The target was an HTH LytTR-type domain-containing protein from Hymenobacter, or possibly one domain of it.

Target sequence: MRLAEVWLFEISGSYTQIYFDQHRPLIPRTLQHLEQRLDGRVFFRANRQQIINLNWVESIEPWFSNTLKIRLRGGPEVEVSRQQSGRFRELLSL

The starting binder was a helical miniprotein of 85 residues: QDYIEKIAKAKSGKELRELLEEAKKELSKENLFFALLKYAAEQESKGEEERKLGRFIAYAAFLVAFDDEEEDFESLEEEYDAFRQ

Computed backbone of the complex, before any changes:
Amino acid sequence: MRLAEVWLFEISGSYTQIYFDQHRPLIPRTLQHLEQRLDGRVFFRANRQQIINLNWVESIEPWFSNTLKIRLRGGPEVEVSRQQSGRFRELLSL
Amino acid sequence: QDYIEKIAKAKSGKELRELLEEAKKELSKENLFFALLKYAAEQESKGEEERKLGRFIAYAAFLVAFDDEEEDFESLEEEYDAFRQ
């Protein structure tokens, strides 16, 4: 099953917040737990606090210290950490 | 549809899992997933018990979507039992 309408997972205290439409439900599981189960061709761990849906990426630009700044459809911005930028570019064939 | 209400009223983790399996027979996994997530999101503006219930329901939605491992379902059942006591 593809989770096409979920566009962001983000740490919120001891929970993970799920972003889907205007809804923001919480689940009692870590990003690490989710990352191990989510389809890595669709969902990407951008940094320690966020997993993004690659199909929602609207724009990508270089940012400070060899990071990338991405914008998701609807306006949210996410920074791809230095550690993750190489994998991100490779996954998107950039 | 009444499946979401039945699932949300489950009195035990075993009942919760049984109702999820029943719902999967009648609804597509995608429809069930989003219905459960929408229900969970609606609970976040309510009291503490409703919010906690919603978070279990949201995790259940992901277990449905993942066709997940027995270990993850057992964990959900144990945690839900503790919540309902």

The site on the target had a hydrophobic middle, formed by L3, V6, F9, I18, F20 and the loop residues P25 to I27. Around it lay polar and charged groups, including R2, Y15, D21, R29, H33 and R37. The binder covered the site with its third and fourth helices, with acidic residues beyond them reaching target R29 and R37.

Binding was never measured, and all structures and effects described here came from computational prediction. Each mutant was compared with its parent, the best design up to that point.

## Mutant 1: position 66

With F to L at binder position 66, predicted binding went up. The phenylalanine, on helix 4, had lain against target R37 and L38, whereas the leucine touched L3 and L38. A smaller, branched side chain may have fitted better between these target leucines, although binder F33, F34 and F62 each gave up some packing. This mutant became the parent.

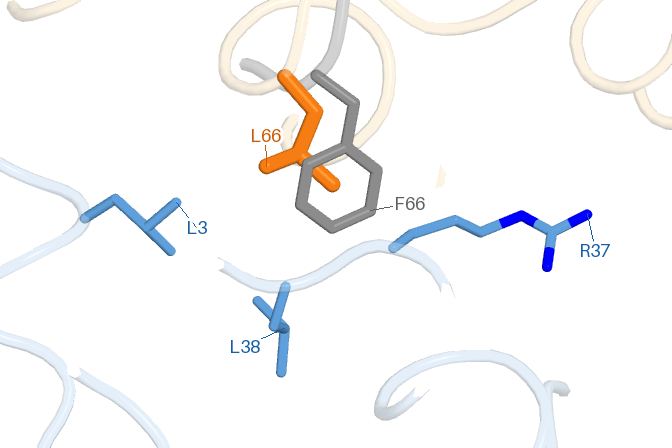
F to L at binder position 66 beside target L3, R37 and L38, with the old side chain gray, the new one orange and target residues blue. Dashes in these pictures mark polar contacts in a single prediction; the discussion ignores those that don't recur across predictions.

## Mutant 2: positions 30 and 62

Following E to D at position 30 and F to M at position 62, modelled affinity increased over the parent. Both binder residues kept their partners: target M1 and R2 for position 30, and L3, F9 and I18 for position 62. Binder F34 also reached target M1, and L66 reached R37. Flexible methionine may have suited the hydrophobic middle better than a rigid ring, but neither replacement was tested alone. Both were carried forward.

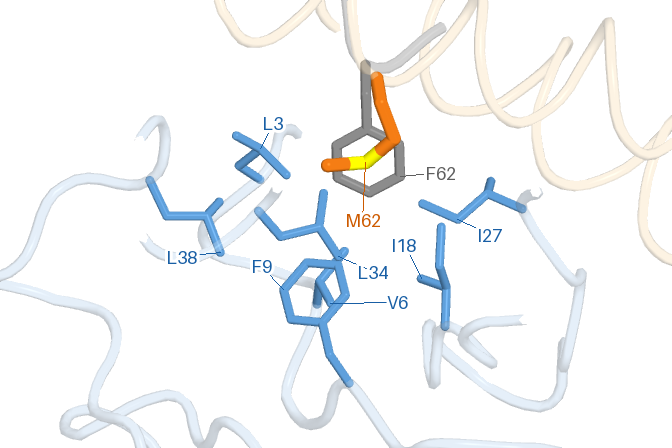
F to M at binder position 62, among target residues including L3, F9 and I18.

## Mutant 3: position 56

The prediction for F to K at position 56 was a large decline from the parent. Neither side chain made steady contact with the target, so the contacts did not explain it. One possibility was that the phenylalanine supported the binder's own fold in a way that charged lysine could not.

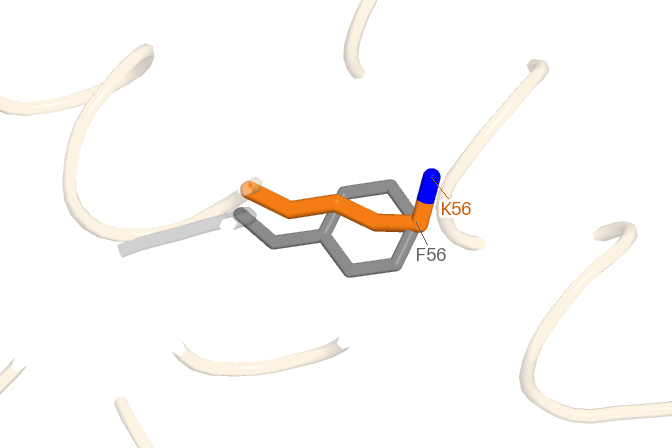
F to K at binder position 56, with no target residue near enough to be drawn.

## Mutant 4: positions 40 and 68

For A to K at position 40 together with D to V at position 68, computed binding deteriorated sharply, and the binder could not be placed with confidence. In the parent, binder A40 had grazed target P25, and D68 had formed a salt bridge with target R37. Lysine may have crowded the target loop, and valine could not pair with arginine; either could have been responsible.

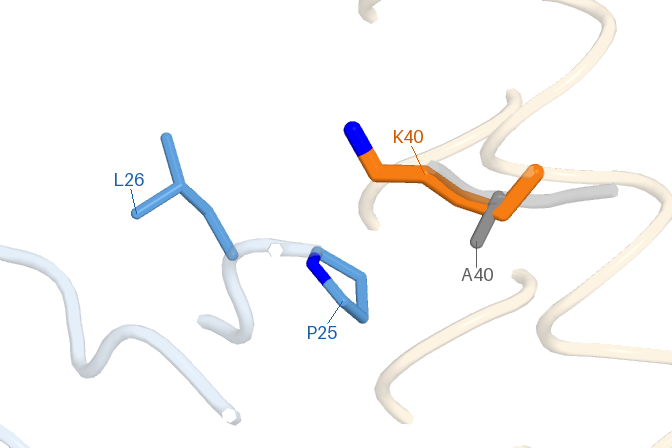
A to K at binder position 40, near target P25 and L26.

## Mutant 5: position 55

With R to Y at position 55, predicted binding went down steeply. The binder's arginine had hydrogen-bonded to target Y15 while lying against Y15 and L26. Tyrosine kept the packing but lost the bond, suggesting that this position needed arginine's long reach and polar tip as well as bulk.

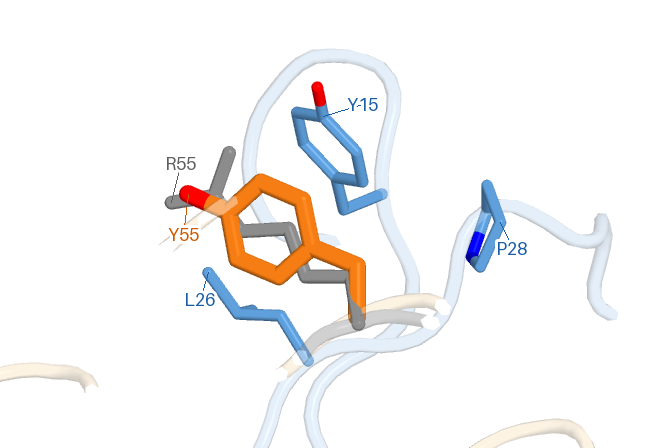
R to Y at binder position 55, near target Y15, L26 and P28.

## Mutant 6: position 58

After A to K at position 58, expected affinity decreased greatly, and no reliable bound arrangement emerged. The alanine on binder helix 4 had only brushed target P25, L26 and I27. Such light contact probably reflected a tight space beneath the loop, unsuited to a long, charged side chain.

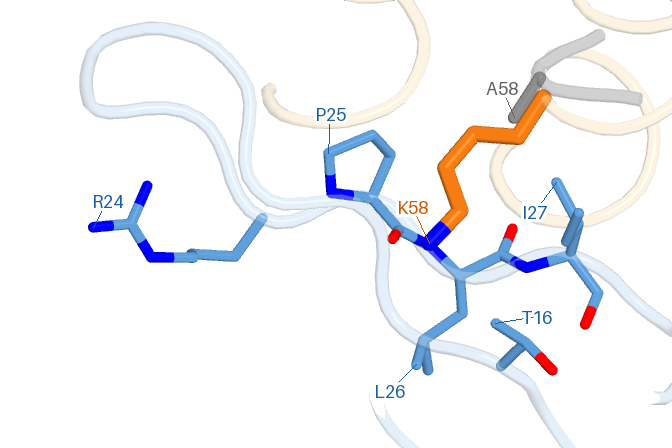
A to K at binder position 58, overlaid on the parent's pose, near target T16 and R24 to I27.

## Mutant 7: positions 30 and 58

D to E at position 30 with A to V at position 58 brought a large predicted decline, again without a trustworthy pose. Binder D30 had touched target M1 and R2, but so had glutamate in earlier designs. That made valine the likelier cause, though it was not isolated: even a modest enlargement facing target P25 to I27 may have been too much.

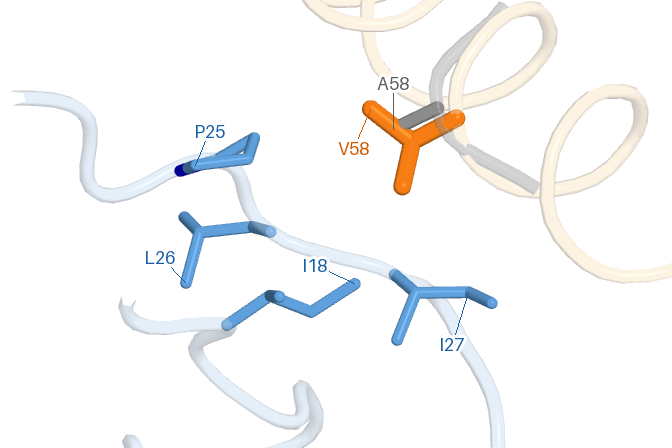
A to V at binder position 58, near target I18, P25, L26 and I27.

## Mutant 8: positions 55 and 62

For R to M at position 55 and M to F at position 62, modelled binding deteriorated relative to the parent. Binder M55 still lay against target Y15 and L26 but could not supply the hydrogen bond, while F62 met the same residues as the methionine had. Packing was also lost along binder helix 3, at target V6, I18 and L26. The missing bond and the returning ring could both have contributed.

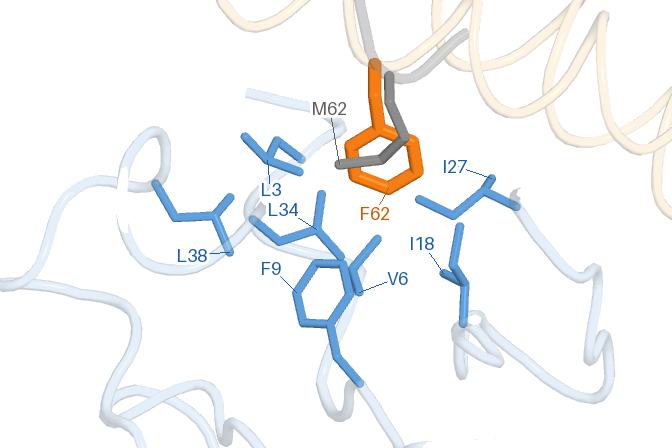
M to F at binder position 62, among target residues including L3, F9 and I18.

## Mutant 9: positions 30 and 72

With D to L at position 30 and D to S at position 72, predicted binding fell a long way. Binder L30 no longer held target M1 and R2, and S72 scarcely reached R37, where the aspartate had made a salt bridge. Binder M62 and L66 also came away from target L3, and F33 from R2. Removing acids beside target arginines plausibly loosened both edges of the interface.

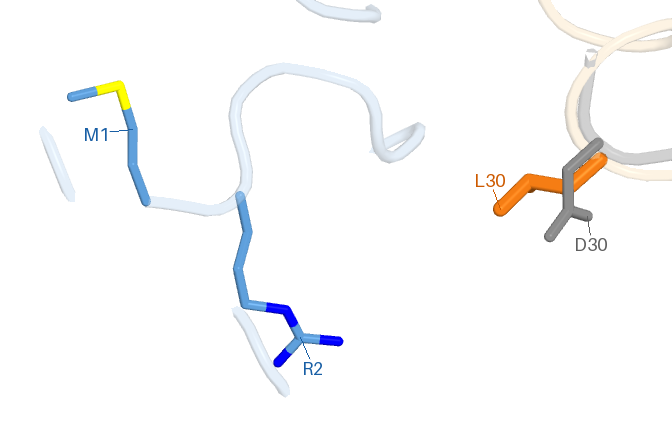
D to L at binder position 30, near target M1 and R2.

## Mutant 10: positions 55 and 79

Following R to Y at position 55 and E to N at position 79, computed affinity decreased greatly. The binder lost its hydrogen bond from position 55 to target Y15 and its salt bridge from position 79 to R29. The tyrosine shifted from target L26 toward I27 and P28, and a new hydrogen bond between binder D68 and target H33 evidently did not compensate. Tyrosine alone had already been very costly, so the asparagine's share was unclear.

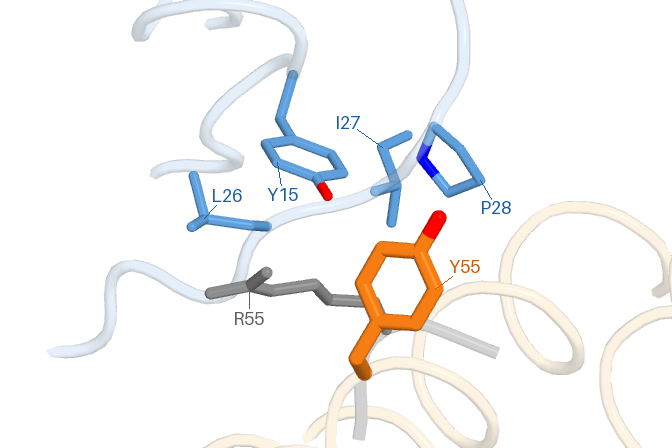
R to Y at binder position 55, near target Y15, L26, I27 and P28.

## Mutant 11: positions 34 and 37

The prediction for F to W at position 34 with L to A at position 37 was a decline from the parent. The binder's tryptophan kept target F20 and exchanged M1 for E5 and D21. Alanine also touched F20 but was too short to reach I18 as leucine had. A larger ring at the edge may have been poor compensation for lost packing in the middle.

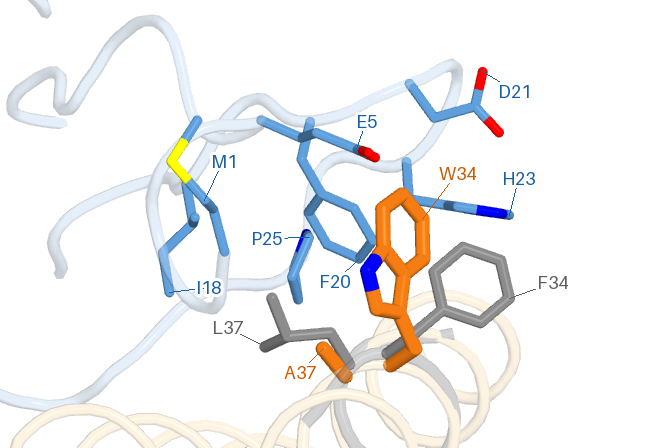
F to W at binder position 34 and L to A at position 37, near target residues including E5, I18, F20 and D21.

## Mutant 12: position 55

For R to S at position 55, expected binding deteriorated, though less than with tyrosine. Serine still touched target Y15 but lost both the hydrogen bond and the contact with L26. A short polar group apparently could not stand in for arginine, while the rigid tyrosine ring may have carried a further cost in fit.

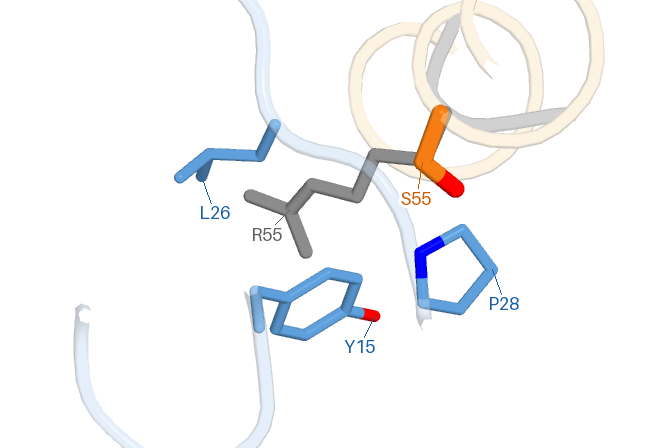
R to S at binder position 55, near target Y15, L26 and P28.

## Mutant 13: positions 44 and 65

With E to A at position 44 and A to T at position 65, predicted binding dropped sharply and the binder's placement became uncertain. In the parent, binder E44 had rested on target L26, and A65 on L3. Shortening the first may have removed useful packing, while the second put a branched, polar group against a leucine. Their effects could not be separated.

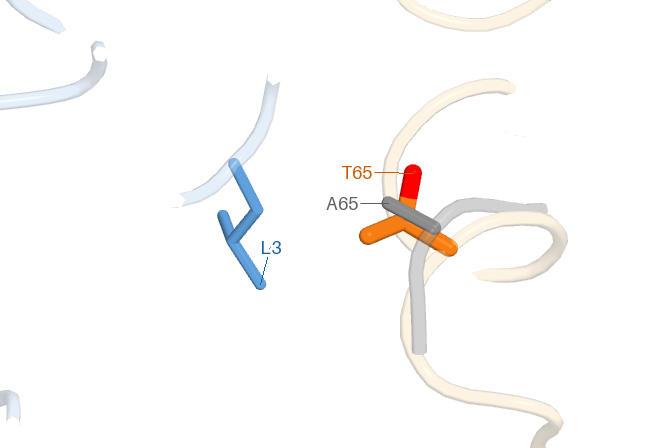
A to T at binder position 65, beside target L3.

## Mutant 14: positions 34 and 73

After F to E at position 34 and F to W at position 73, modelled affinity increased. The binder's phenylalanine at 34 had touched target M1 and F20; glutamate kept F20 and formed a salt bridge with R2, despite lying near the like-charged D21. Binder D30 also gained a hydrogen bond to the R2 backbone. Position 73 had no steady target contact before or after. The new polar pairing offered a plausible explanation, but an indirect effect of tryptophan remained possible. Both replacements passed into the new parent.

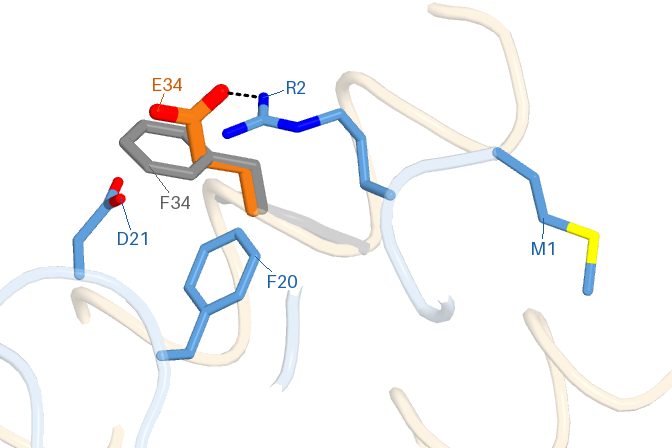
F to E at binder position 34, near target M1, R2, F20 and D21.

## Mutant 15: positions 37 and 59

L to F at position 37 with Y to T at position 59 gave a predicted decline from the parent. Binder F37 met the same target residues as leucine had: I18, F20 and P25. Threonine still touched target R29 but lost the tyrosine's hydrogen bonds to R29 and H33 and its packing on I27. Those losses were the more visible explanation, although the larger ring at 37 might also have fitted poorly.

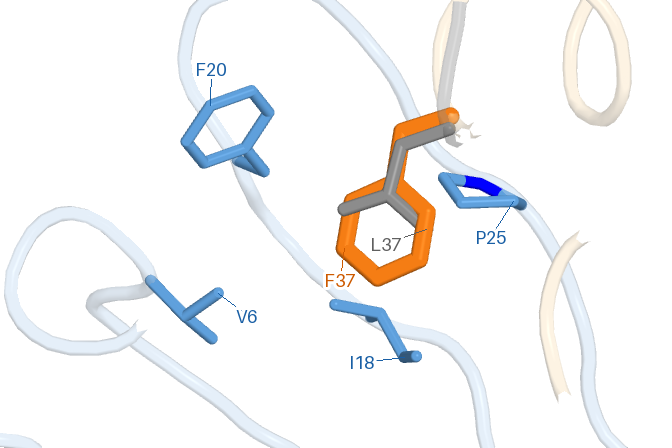
L to F at binder position 37, near target V6, I18, F20 and P25.

## Mutant 16: positions 31 and 63

For N to E at position 31 and L to Y at position 63, computed binding deteriorated greatly. Neither binder position engaged the target steadily, before or after, yet binder L37 lost target P25 and Y59 lost I27. The direct contacts offered no cause, but a disturbance of the binder's helices could have spread to the interface.

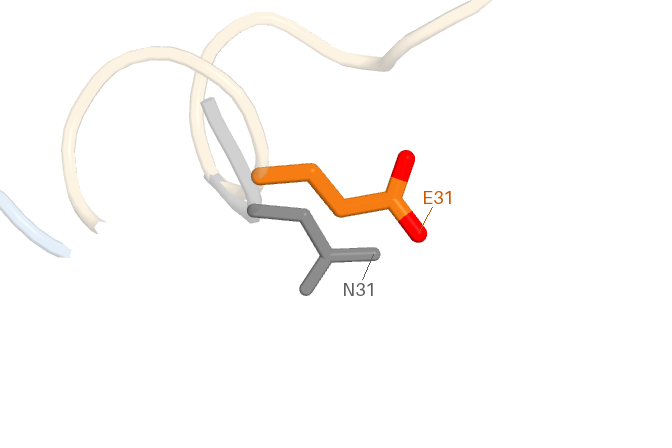
N to E at binder position 31, with no target residue close enough to appear.

## Mutant 17: positions 33 and 68

With F to L at position 33 and D to Y at position 68, predicted binding went down. Binder F33 had spanned target R2, L3, V6 and F20, whereas leucine reached only M1 and L3. Tyrosine lay against target R37 without the aspartate's salt bridge. Binder D30 and E34 also lost their polar links to target R2, with E34 turning toward M1. Reduced hydrophobic cover and weaker charge pairing may both have mattered.

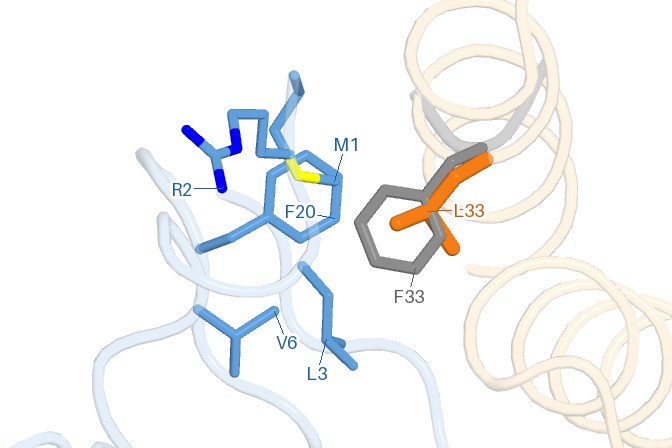
F to L at binder position 33, near target M1, R2, L3, V6 and F20.

## The resulting design and the target's preferences

Mutant 14 was the best design overall, with a confidently modelled interface and far better predicted binding than the start. It carried E to D at position 30, F to E at 34, F to M at 62, F to L at 66 and F to W at 73.

Final sequence: QDYIEKIAKAKSGKELRELLEEAKKELSKDNLFEALLKYAAEQESKGEEERKLGRFIAYAAMLVALDDEEEDWESLEEEYDAFRQ

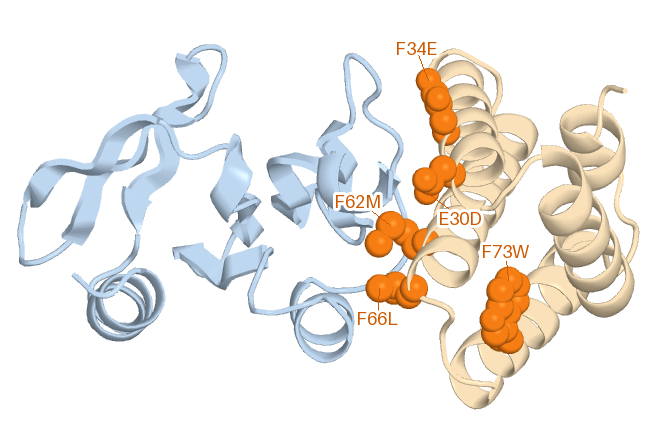
The whole final complex, with the target pale blue, the binder pale orange and side chains that differ from the start as orange spheres.

The predictions favored well-fitted hydrophobic side chains over the middle of the site: binder F33 and L37 around target F20, M62 against L3, F9 and I18, and L66 between L3 and L38. At the rim they favored acids facing the target's arginines, with binder D30 and E34 at R2, D68 and D72 at R37, and E79 at R29. Long hydrogen-bonding side chains completed the interface, binder R55 reaching target Y15 and Y59 reaching R29 and H33. Many of these preferences rested on paired replacements; the most direct support was for R55 and L66.

The predictions argued against removing those polar partners or enlarging binder A58 beneath the target's P25 to I27 loop, with weaker evidence for keeping A40 and A65 small. They also favored retaining binder F56 and, less certainly, N31 and L63, even though these made no steady contact with the target.